# An antibody Fv against a polyketide cyclase from Branchiibius

## The covered surface

The binder covered a patch of the Branchiibius polyketide cyclase made up of neighbouring strands, with a helical edge on one side and an acidic loop on another. All structures and outcomes described here were computed, so statements about binding are predictions with no affinity measurements behind them.

Target sequence: MVTTERTFRVNVPVERARAYLRDFANAIDWDPGTVSCVQQDDGPIAQGTKWDNVSEVFGRKTDLTYELTRDDPQRIIFKGTNKTATSIDDITLTEIGDGALDLRYRSEVTFNGIAKVASPFLKVAFTKIAAEMERDMPGIIEQKA

Starting Fv: VH: QVQLVQSGAEVKKPGSSVKVSCKASGGSYNNLAISWVRQAPGQGLEWMGWILPPNGATNYAQKFQGRVIITADESSNTAYMELNSLKSEDTAVYYCAKNYVFTRWLSSITSVSPPRIWGQGTMVTVSS VL: DIVLTQTPLSLPVSLGDQASISCRSSQSLRYTEDADLLHWYLQKPGQSPKLLIYKASKRYSGVPDRFSGSGSGTDFTLKISRVEAEDLGVYFCSQNLPDYPITFGAGTKLELK

Folding the sequences together gives this model.
């Protein structure tokens, strides 16, 4: 299991950040690893909504199905699965006043089968992605939310 | 629910132009494009091009390059397809459809989802 | 351009029959190891096309499970396990492989005998 966690300030109201982040199709904007992310149905976003995601790490594209498994005012969880991996993206939004929030982004990726042997090397890549997200997500959310 | 509503049927003379509108409602416009597809009577489907409304980027099928202009007005959530120098073989039903596209750098437009919400179609008849 | 060849072009059936429609691509439609960008539509008379199957085998939301898609690379099949009256119409395959224009097959008319 590879885990990363970052907490950073975002200068928008929680409800605006939530509206933007709960649409996982927007991951194309803020997740360097996402190549494409398309909602499977055309309905409103709700708990249980799924996305077809294509991610790329080390030049290798992989297909995952993501599901919105928790859709609370201050906590959003996406679960991505395919044959070789499970990804949990756990987002906590904490209001700190004056139109600002602290965003905690926790990523947990579990690999199965022979993909387990790549886990130590993927830790480095995921740590770099997490650092890029911590650097870039505040500006992206402030612009687009 | 996302819906696409198109402008009404038109009768045109050869050599003229037509401009069909497609109004979208509901949903987010991020990473969504409006495609245009036509169907001559009794024939199959032919893709003409798409537009990404937030930034106006377009991609045209080579057959229509130079004759088709696809535009969008983001404030009214409306896309337009204009086809110039009409001929009788341009008689068709013209559809707009939403499909997901992604722009990951300046010039690359990528779609991994097909057009899936379609307008009702607009019949354009070209006759003398 | 990527050419999609459908067979048959006309498929007469009785209600309750199983139906099978083939689509062959002039080149591979593989995008990832688990995704081929081949899709199936149904168009009923006087209506716009409606998506049934995407990425070769995934049913679109609200599509009955009597519809199934299979195949990979260049050869794809749509099956209807028990044809119902609302299934009659013209079936199109389509591809949207990146860097190519979207193309459609010529269509297969599913009609009563």
């Amino acid at each position: 299991m590879v885990t990363t966690e970052r907490t950073f300030r975002v200068n928008v109201p929680v409800e605006r950040a939530r509206a933007y982040l709960r649409d996982f199709a927007n991951a194309i904007d803020w997740d360097p690893g996402t190549v494409s992310c398309v909602q499977q149905d055309d309905g409103p976003i709700a708990q249980g909504t799924k996305w077809d995601n294509v991610s790329e790490v080390f030049g290798r594209k992989t297909d995952l199905t993501y599901e919105l498994t928790r859709d609370d005012p201050q906590r959003i969880i996406f679960k991505g699965t395919n044959k070789t991996a499970t990804s949990i993206d756990d987002i906590t939004l904490t209001e700190i006043g004056d139109g600002a929030l602290d965003l905690r982004y926790r990523s947990e990726v579990t690999f199965n089968g022979i993909a387990k042997v790549a886990s130590p090397f993927l830790k480095v890549a995921f740590t770099k992605i997490a650092a890029e997200m911590e650097r870039d997500m505040p500006g992206i959310i402030e612009q687009k939310a | 629910q996302v819906q696409l509503v198109q402008s009404g049927a038109e009768v045109k003379k050869p050599g003229s132009s037509v401009k069909v509108s497609c109004k979208a409602s509901g949903g987010s416009y991020n990473n969504l494009a409006i495609s245009w597809v036509r169907q001559a009577p009794g024939q199959g489907l032919e893709w003409m091009g798409w537009i990404l409304p937030p930034n106006g980027a377009t991609n045209y099928a080579q057959k229509f390059q130079g004759r088709v202009i696809i535009t969008a007005d983001e404030s009214s959530n409306t896309a337009y397809m204009e086809l110039n120098s009409l001929k009788s073989e341009d008689t068709a039903v013209y559809y707009c459809a939403k499909n997901y596209v992604f722009t990951r750098w300046l010039s690359s437009i990528t779609s991994v989802s097909p057009p899936r919400i379609w307008g009702q179609g607009t019949m354009v008849t070209v006759s003398s | 351009d990527i050419v999609l060849t459908q067979t048959p072009l006309s498929l007469p059936v009785s209600l309750g029959d199983q139906a099978s429609i083939s689509c062959r691509s002039s080149q591979s439609l593989r995008y990832t190891e688990d995704a081929d960008l081949l899709h199936w539509y149904l168009q009923k008379p006087g209506q716009s096309p409606k998506l049934l199957i995407y990425k070769a085998s995934k049913r679109y939301s609200g599509v009955p499970d009597r519809f199934s898609g299979s195949g990979s690379g260049t050869d794809f099949t749509l099956k209807i396990s028990r044809v119902e009256a609302e299934d009659l119409g013209v079936y199109f395959c389509s591809q949207n492989l990146p860097d190519y224009p979207i193309t459609f097959g010529a269509g297969t008319k599913l009609e009563l005998k």

Numbering is sequential along each chain. Binder residues carry the prefix VH or VL, and unprefixed residues belong to the target.

In the starting model, CDR-H3 lay over Ile28 and the strand from Ser36 to Val38, and reached the loop containing Asp42. CDR-L1 covered Val54, Arg60 and Lys61, while CDR-L2 faced Asp41, Asp42, Asp52 and Asp63. A script chose the changes and made each mutant from the current lead, initially this starting design.

## The strands and the acidic loop

The first mutant combined VH Asn31 to Asp, VH Ser113 to Met, VL Asp34 to Lys and VL Tyr54 to Ile. Taken as a whole, it was predicted to bind far less tightly than the current lead. VH Ser113 had rested on Val38 and VL Tyr54 had hydrogen-bonded to Asp52, while VH Asn31 only grazed Ala25 and Ile28, and VL Asp34 grazed Asp63. Isoleucine cannot supply the tyrosine's hydrogen bond, but no reliable pose emerged and no single change could be blamed.

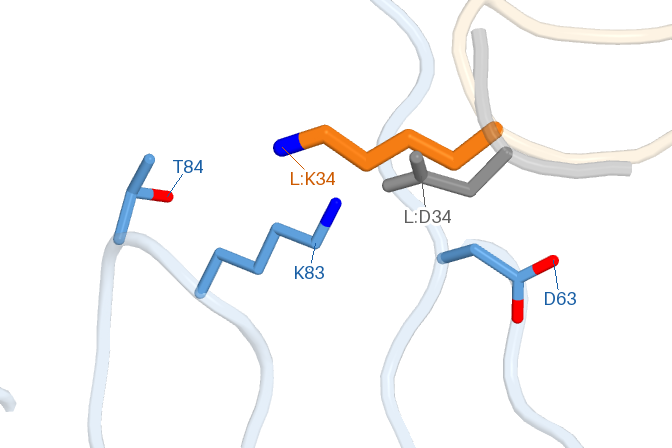
VL Asp34 to Lys, laid onto the earlier pose near Asp63, Lys83 and Thr84, with the old side chain gray, the new one orange and target residues blue. These views use one predicted model apiece and draw its polar contacts as dashes; the text counts only contacts that most of the models share.

For the mutant with VH Tyr100 to Ser, VH Val112 to Pro, VH Ile117 to Tyr and VL Tyr60 to Ala, predicted affinity fell steeply. The original residues had, respectively, packed against Val38, brushed Ser36, lain against Asp42 and hydrogen-bonded to Asp42. The mutant could not be placed confidently. Lost aromatic surface or a proline-constrained CDR-H3 might have been responsible.

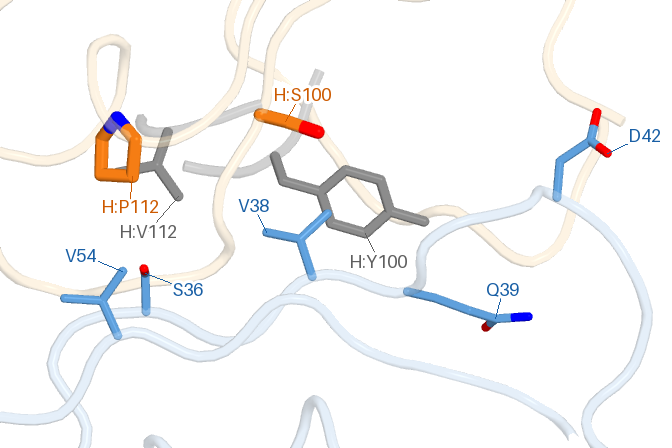
VH Tyr100 to Ser and VH Val112 to Pro, with Ser36, Val38, Gln39, Asp42 and Val54.

When the binder took on VL Tyr31 to Arg and VL Lys58 to Met, its modelled engagement was impaired. The tyrosine had covered Val54 and Lys61, and the lysine had formed a salt bridge with Asp52. The new pose was uncertain, but the pair would put a positive charge near Lys61 and remove one beside an acid, both plausibly unfavourable.

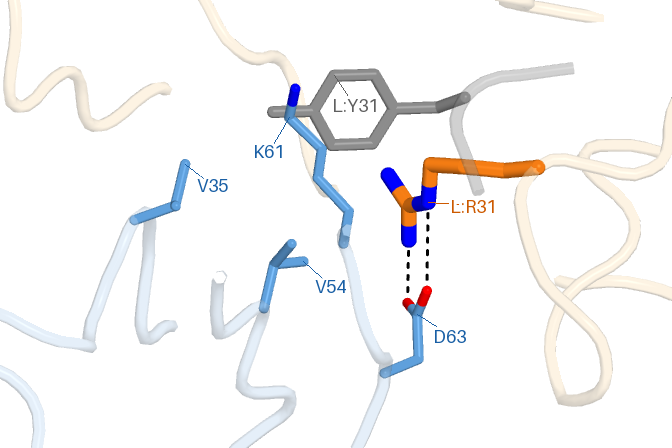
VL Tyr31 to Arg, with Val35, Val54, Lys61 and Asp63.

Set against the current lead, the VH Arg116 to Tyr mutant was predicted to bind much more weakly. This CDR-H3 arginine had bridged to Asp42 and hydrogen-bonded to the backbone of Gln39 and Asp41. Tyrosine offers neither the charge nor the guanidinium group's spread of hydrogen-bond donors, which probably explains why this change alone left no dependable pose.

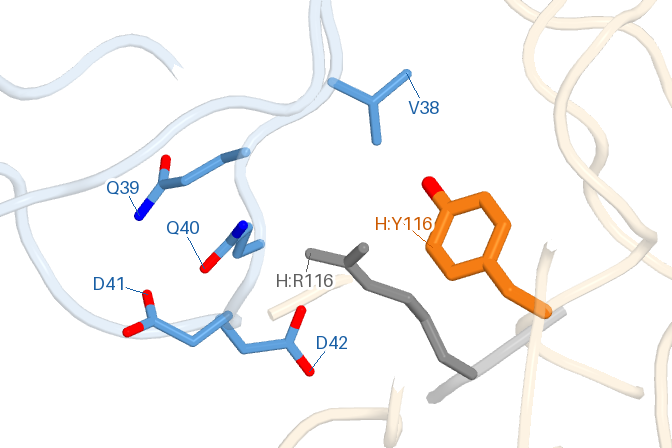
VH Arg116 to Tyr, with the stretch from Val38 to Asp42.

## The helical edge and the charged contacts

Grafting VH Asn30 to Lys and VH Arg104 to Lys onto the current lead improved its predicted grip. In CDR-H1, VH Asn30 had hardly reached Asn26, whereas lysine hydrogen-bonded to it and formed a salt bridge with Asp29. VH Lys104 still lay against Ile28, and its backbone partners shifted from Pro32 and Thr34 to Ile28, Asp31 and Thr34. The new charge pair was an attractive explanation, although neither change was tested separately. Both were carried forward.

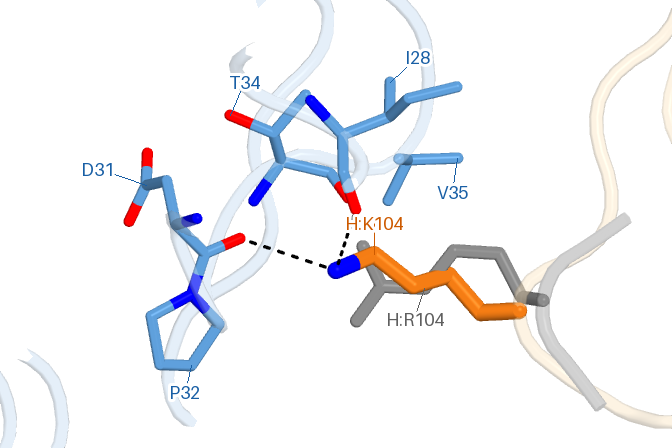
VH Arg104 to Lys, with Ile28, Asp31, Pro32, Thr34 and Val35.

For the mutant with VH Phe102 to Leu and VL Tyr31 to Ser, computed affinity declined. The phenylalanine had spanned Ile28, Ser36, Cys37 and Val38, but leucine met only Val35 and Ser36. Serine made no lasting contact in place of the tyrosine's cover of Val54 and Lys61. VL Thr32 also left Lys61, and VL Lys55 lost its bridge to Asp63, suggesting that the smaller side chains had unsettled their surroundings.

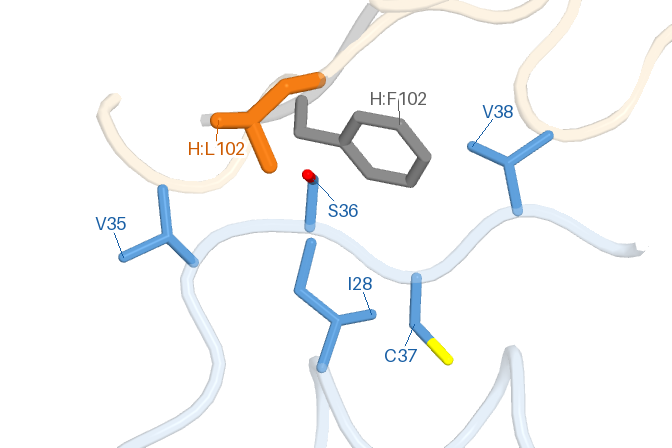
VH Phe102 to Leu, with Ile28 and Val35 to Val38.

Taken together, VH Arg116 to Ala and VL Thr32 to Asn gave a mutant expected to bind far less tightly than the current lead. No convincing complex was obtained. Alanine could not reproduce the arginine's bonds to Gln39 and Asp42, consistent with the earlier tyrosine result. Any additional cost of replacing the threonine, which had lain against Lys61 and Thr62, could not be separated out.

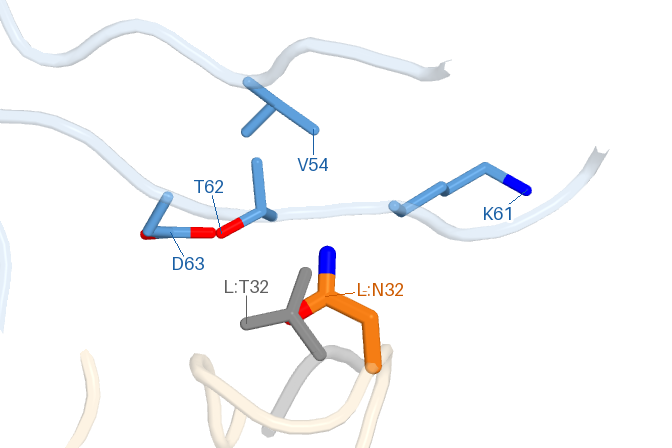
VL Thr32 to Asn, laid onto the earlier pose beside Val54, Lys61, Thr62 and Asp63.

For the VL Lys58 to Tyr mutant, predicted affinity relative to the current lead fell sharply. The salt bridge from this CDR-L2 position to Asp52 disappeared, and the tyrosine found no stable partner. Across the interface, VH Lys104 lost its bonds to the backbone of Ile28 and Asp31. The charge pair at Asp52 may therefore have helped to seat the whole Fv.

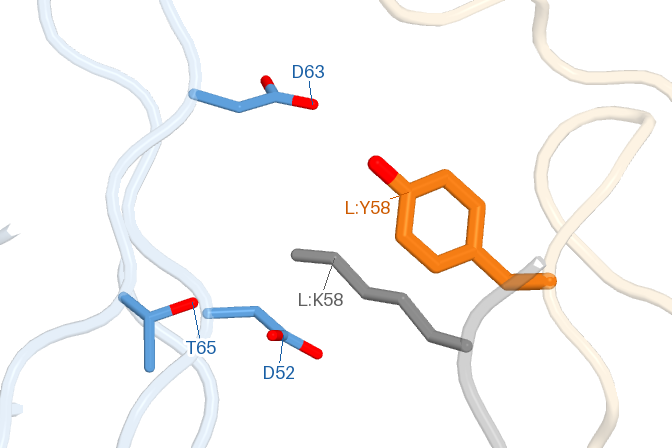
VL Lys58 to Tyr, with Asp52, Asp63 and Thr65.

With VH Lys30 to Thr, VH Tyr100 to Trp, VH Arg116 to Phe and VL Lys58 to Thr, the binder's expected engagement was severely impaired. These changes removed the positive partners of Asp29, Asp42 and Asp52 and enlarged the ring over Val38. The mutant had no trustworthy pose. The lost charges could account for this, so little was learned about tryptophan itself.

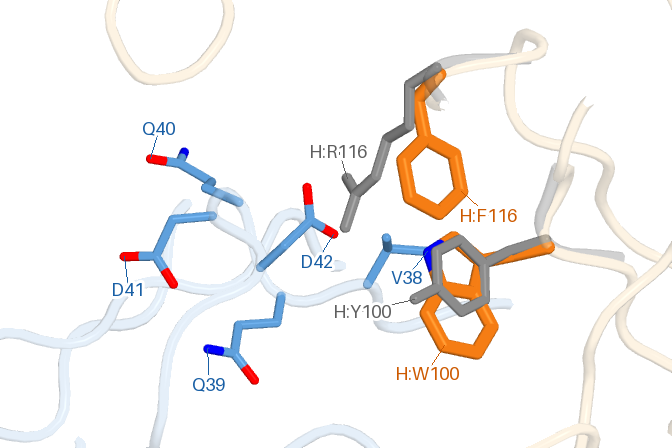
VH Arg116 to Phe and VH Tyr100 to Trp, laid onto the earlier pose beside Val38 to Asp42.

## The surface beneath CDR-L1

Compared with the current lead, the VL Ala35 to Ser mutant was predicted to bind more tightly. Alanine had simply rested against Asp63, whereas serine hydrogen-bonded to it. The hydroxyl presumably gave the acid a polar partner with little added bulk. This mutant became the current lead.

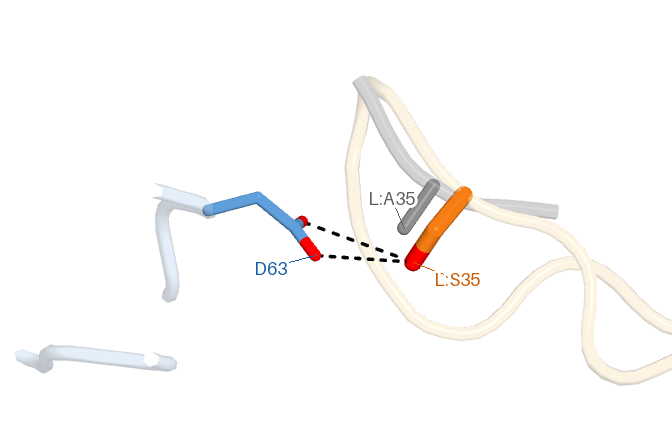
VL Ala35 to Ser, beside Asp63.

Introducing VH Lys104 to Tyr and VL Tyr31 to Ile greatly loosened the modelled grip. The lysine had contacted Ile28 and the backbone of Asp31 and Thr34, but its replacement lay against Val35 and Lys61 instead. VL Ile31 gave up Val54 and scarcely reached Lys61, and VL Ser61 left Asp41. The binder appeared to have shifted, though either change could have caused this.

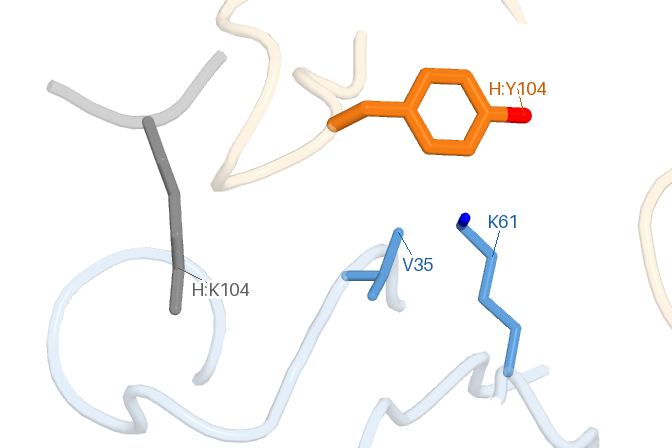
VH Lys104 to Tyr, with Val35 and Lys61, the old binder laid onto the new pose.

For the mutant with VL Thr32 to Ile, VL Glu33 to Ile, VL Lys55 to Arg and VL Tyr60 to Arg, predicted affinity declined. VL Ile32 packed against Val54, Thr62 and Asp63 but lacked the threonine's hydrogen bond to Asp63. VL Ile33 exchanged a salt bridge with Arg60 for packing along Arg60 to Thr62 and a backbone bond to Lys61. VL Arg55 kept the bridge to Asp63, and VL Arg60 replaced a hydrogen bond to Asp42 with a salt bridge. Although VL Lys58 also reached Asp63, VL Ser35 lost its bond there and VL Tyr31 left Val54. The gains apparently did not repay the lost CDR-L1 contacts.

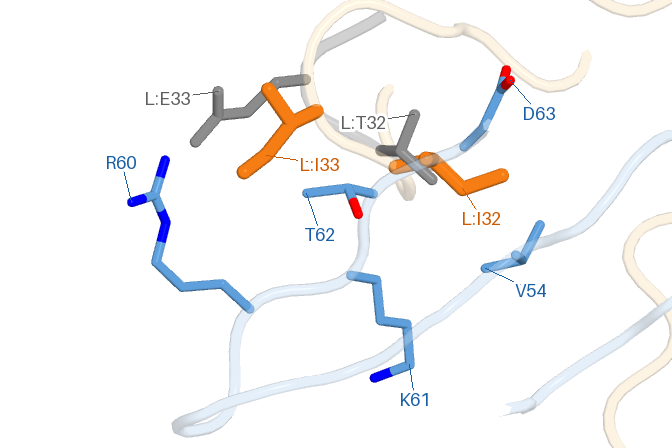
VL Thr32 to Ile and VL Glu33 to Ile, with Val54 and Arg60 to Asp63.

## The margins and the centre of the patch

Taken together, VH Ser28 to Asn and VH Pro115 to Leu were predicted to give tighter binding than the current lead. Neither original residue had a persistent contact; the asparagine just reached Asp23, and the leucine stayed clear of the target. VH Lys30 gained packing against Asn26 and VH Arg116 bonded to the Gln40 backbone, while VH Lys104 lost Ile28 and Asp31. Removing the proline may have let the adjacent arginine settle better. Both changes were kept.

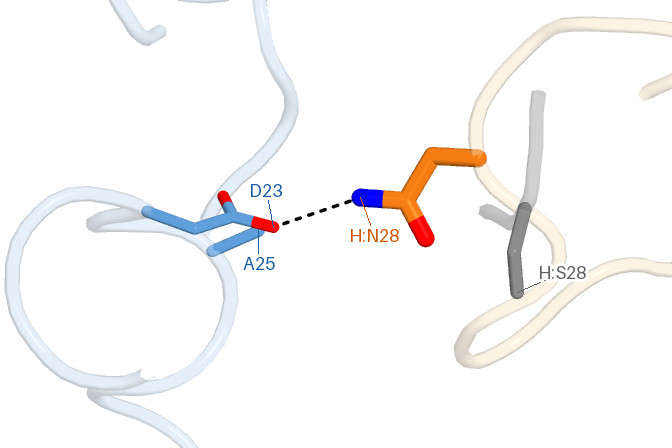
VH Ser28 to Asn, with Asp23 and Ala25.

For the mutant with VH Asn99 to Met, VH Trp105 to Pro, VH Ile117 to Asn and VL Tyr60 to Phe, computed affinity rose. The changed residues' own contacts did not explain this. VH positions 99 and 105 remained without steady partners, VH position 117 still skimmed Asp42, and VL Phe60 lost the hydrogen bond to Asp42, only brushing it and Gln40. However, VH Lys98 gained a salt bridge with Asp42, and VL Asp34 packed against Asp63 and bonded to its backbone, suggesting an indirect adjustment of the loops. All four changes entered the current lead.

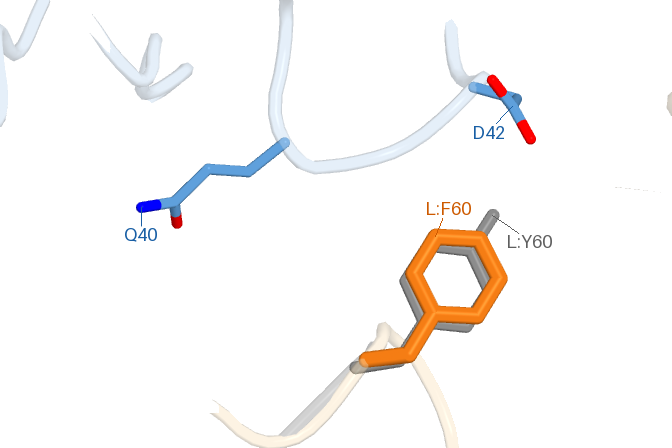
VL Tyr60 to Phe, with Gln40 and Asp42.

When the binder took on VL Asp34 to Asn and VL Ser35 to Arg, its predicted engagement was essentially preserved. Asparagine removed a like-charge approach to Asp63, retained the packing and backbone bond, and added a hydrogen bond to Thr62. Arginine packed against Asp63 without the serine's hydrogen bond. VL Lys58 gained a bond to Thr65, but VH Lys30 lost packing on Asn26 and VL Tyr31 on Val54. Gains and losses seemed to cancel, and the changes were not adopted.

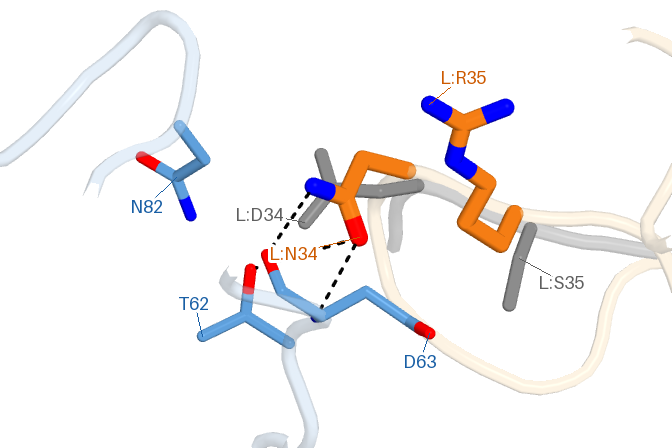
VL Asp34 to Asn and VL Ser35 to Arg, with Thr62, Asp63 and Asn82.

Against the current lead, the mutant with VH Asn28 to His, VH Arg116 to His, VH Asn117 to Leu and VL Glu33 to Asp was predicted to bind much more weakly. By then VH Asn28 hydrogen-bonded to Asp23, VH Asn117 lightly touched Asp42, and VL Glu33 engaged Arg60 and Lys61. The mutant's placement was unresolved. Histidine, shorter and mostly neutral, was probably a poor substitute for the arginine at Gln39, Gln40 and Asp42, although the other changes may have contributed.

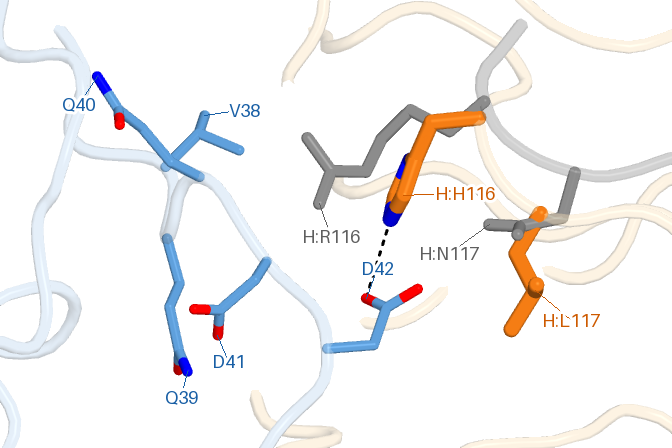
VH Arg116 to His and VH Asn117 to Leu, with Val38 to Asp42.

Grafting VH Phe102 to Leu alone onto the current lead markedly loosened its predicted grip. Leucine met the same Ile28, Ser36 and Val38, so the local contacts did not explain the drop. Farther away, VH Asn28 lost its bond to Asp23 and VH Lys30 its bridge to Asp29, despite new hydrogen bonds from VH Lys30 to Asn26 and VH Lys104 to the Pro32 backbone. The broad, flat ring may have held the heavy chain in a position that leucine could not maintain.

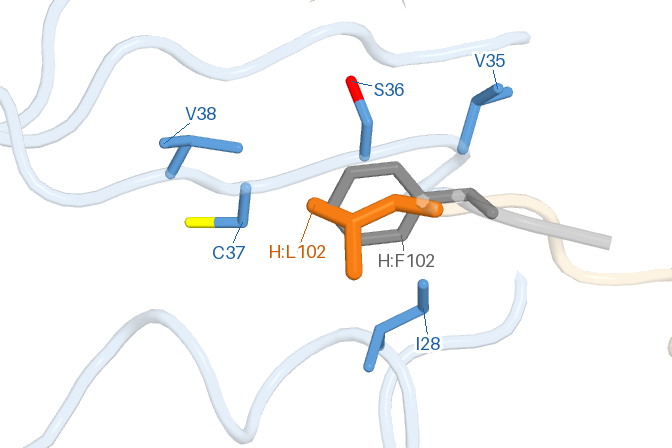
VH Phe102 to Leu, with Ile28, Val35, Ser36, Cys37 and Val38.

## What the target wants from a binder

The best design carried VH Asn28, Lys30, Met99, Lys104, Pro105, Leu115 and Asn117, together with VL Ser35 and Phe60. It had a confidently modelled interface and was predicted to bind far better than the start.

Final Fv: VH: QVQLVQSGAEVKKPGSSVKVSCKASGGNYKNLAISWVRQAPGQGLEWMGWILPPNGATNYAQKFQGRVIITADESSNTAYMELNSLKSEDTAVYYCAKMYVFTKPLSSITSVSPLRNWGQGTMVTVSS VL: DIVLTQTPLSLPVSLGDQASISCRSSQSLRYTEDSDLLHWYLQKPGQSPKLLIYKASKRFSGVPDRFSGSGSGTDFTLKISRVEAEDLGVYFCSQNLPDYPITFGAGTKLELK

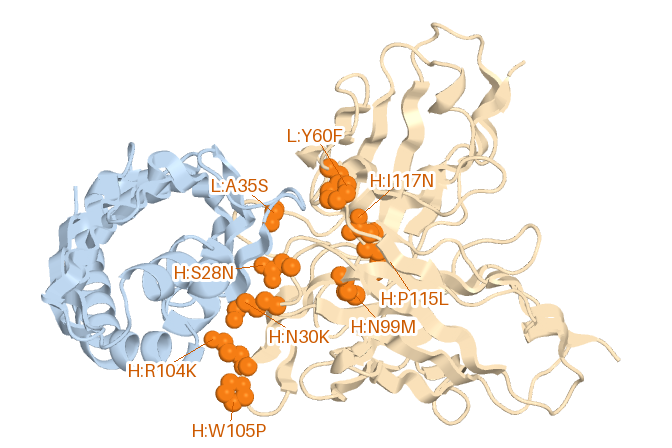
The final complex, with the target pale blue, the binder pale orange and side chains that differ from the start shown as orange spheres.

The predictions favoured aromatic cover of the central strand, flanked by positive side chains facing the target's acids. Single changes gave the firmest support to VH Arg116 at Asp42 and the adjoining backbone, VL Lys58 at Asp52, VH Phe102 over Ile28, Ser36 and Val38, and a small hydrogen-bond donor, VL Ser35, at Asp63.

Evidence from combined changes and modelled contacts also favoured VH Lys30 at Asp29, VH Tyr100 over Val38, VL Tyr31 over Val54 and Lys61, and VL Thr32 and VL Glu33 as polar partners for Asp63 and Arg60. VL Lys55 and VH Lys98 supplied further charge pairs, whereas the hydroxyl of VL Tyr60 appeared dispensable.

The predictions argued against removing the charge at VH Arg116 or VL Lys58, replacing the central phenylalanine with leucine and, less certainly, trading the polar contacts of CDR-L1 for hydrophobic bulk.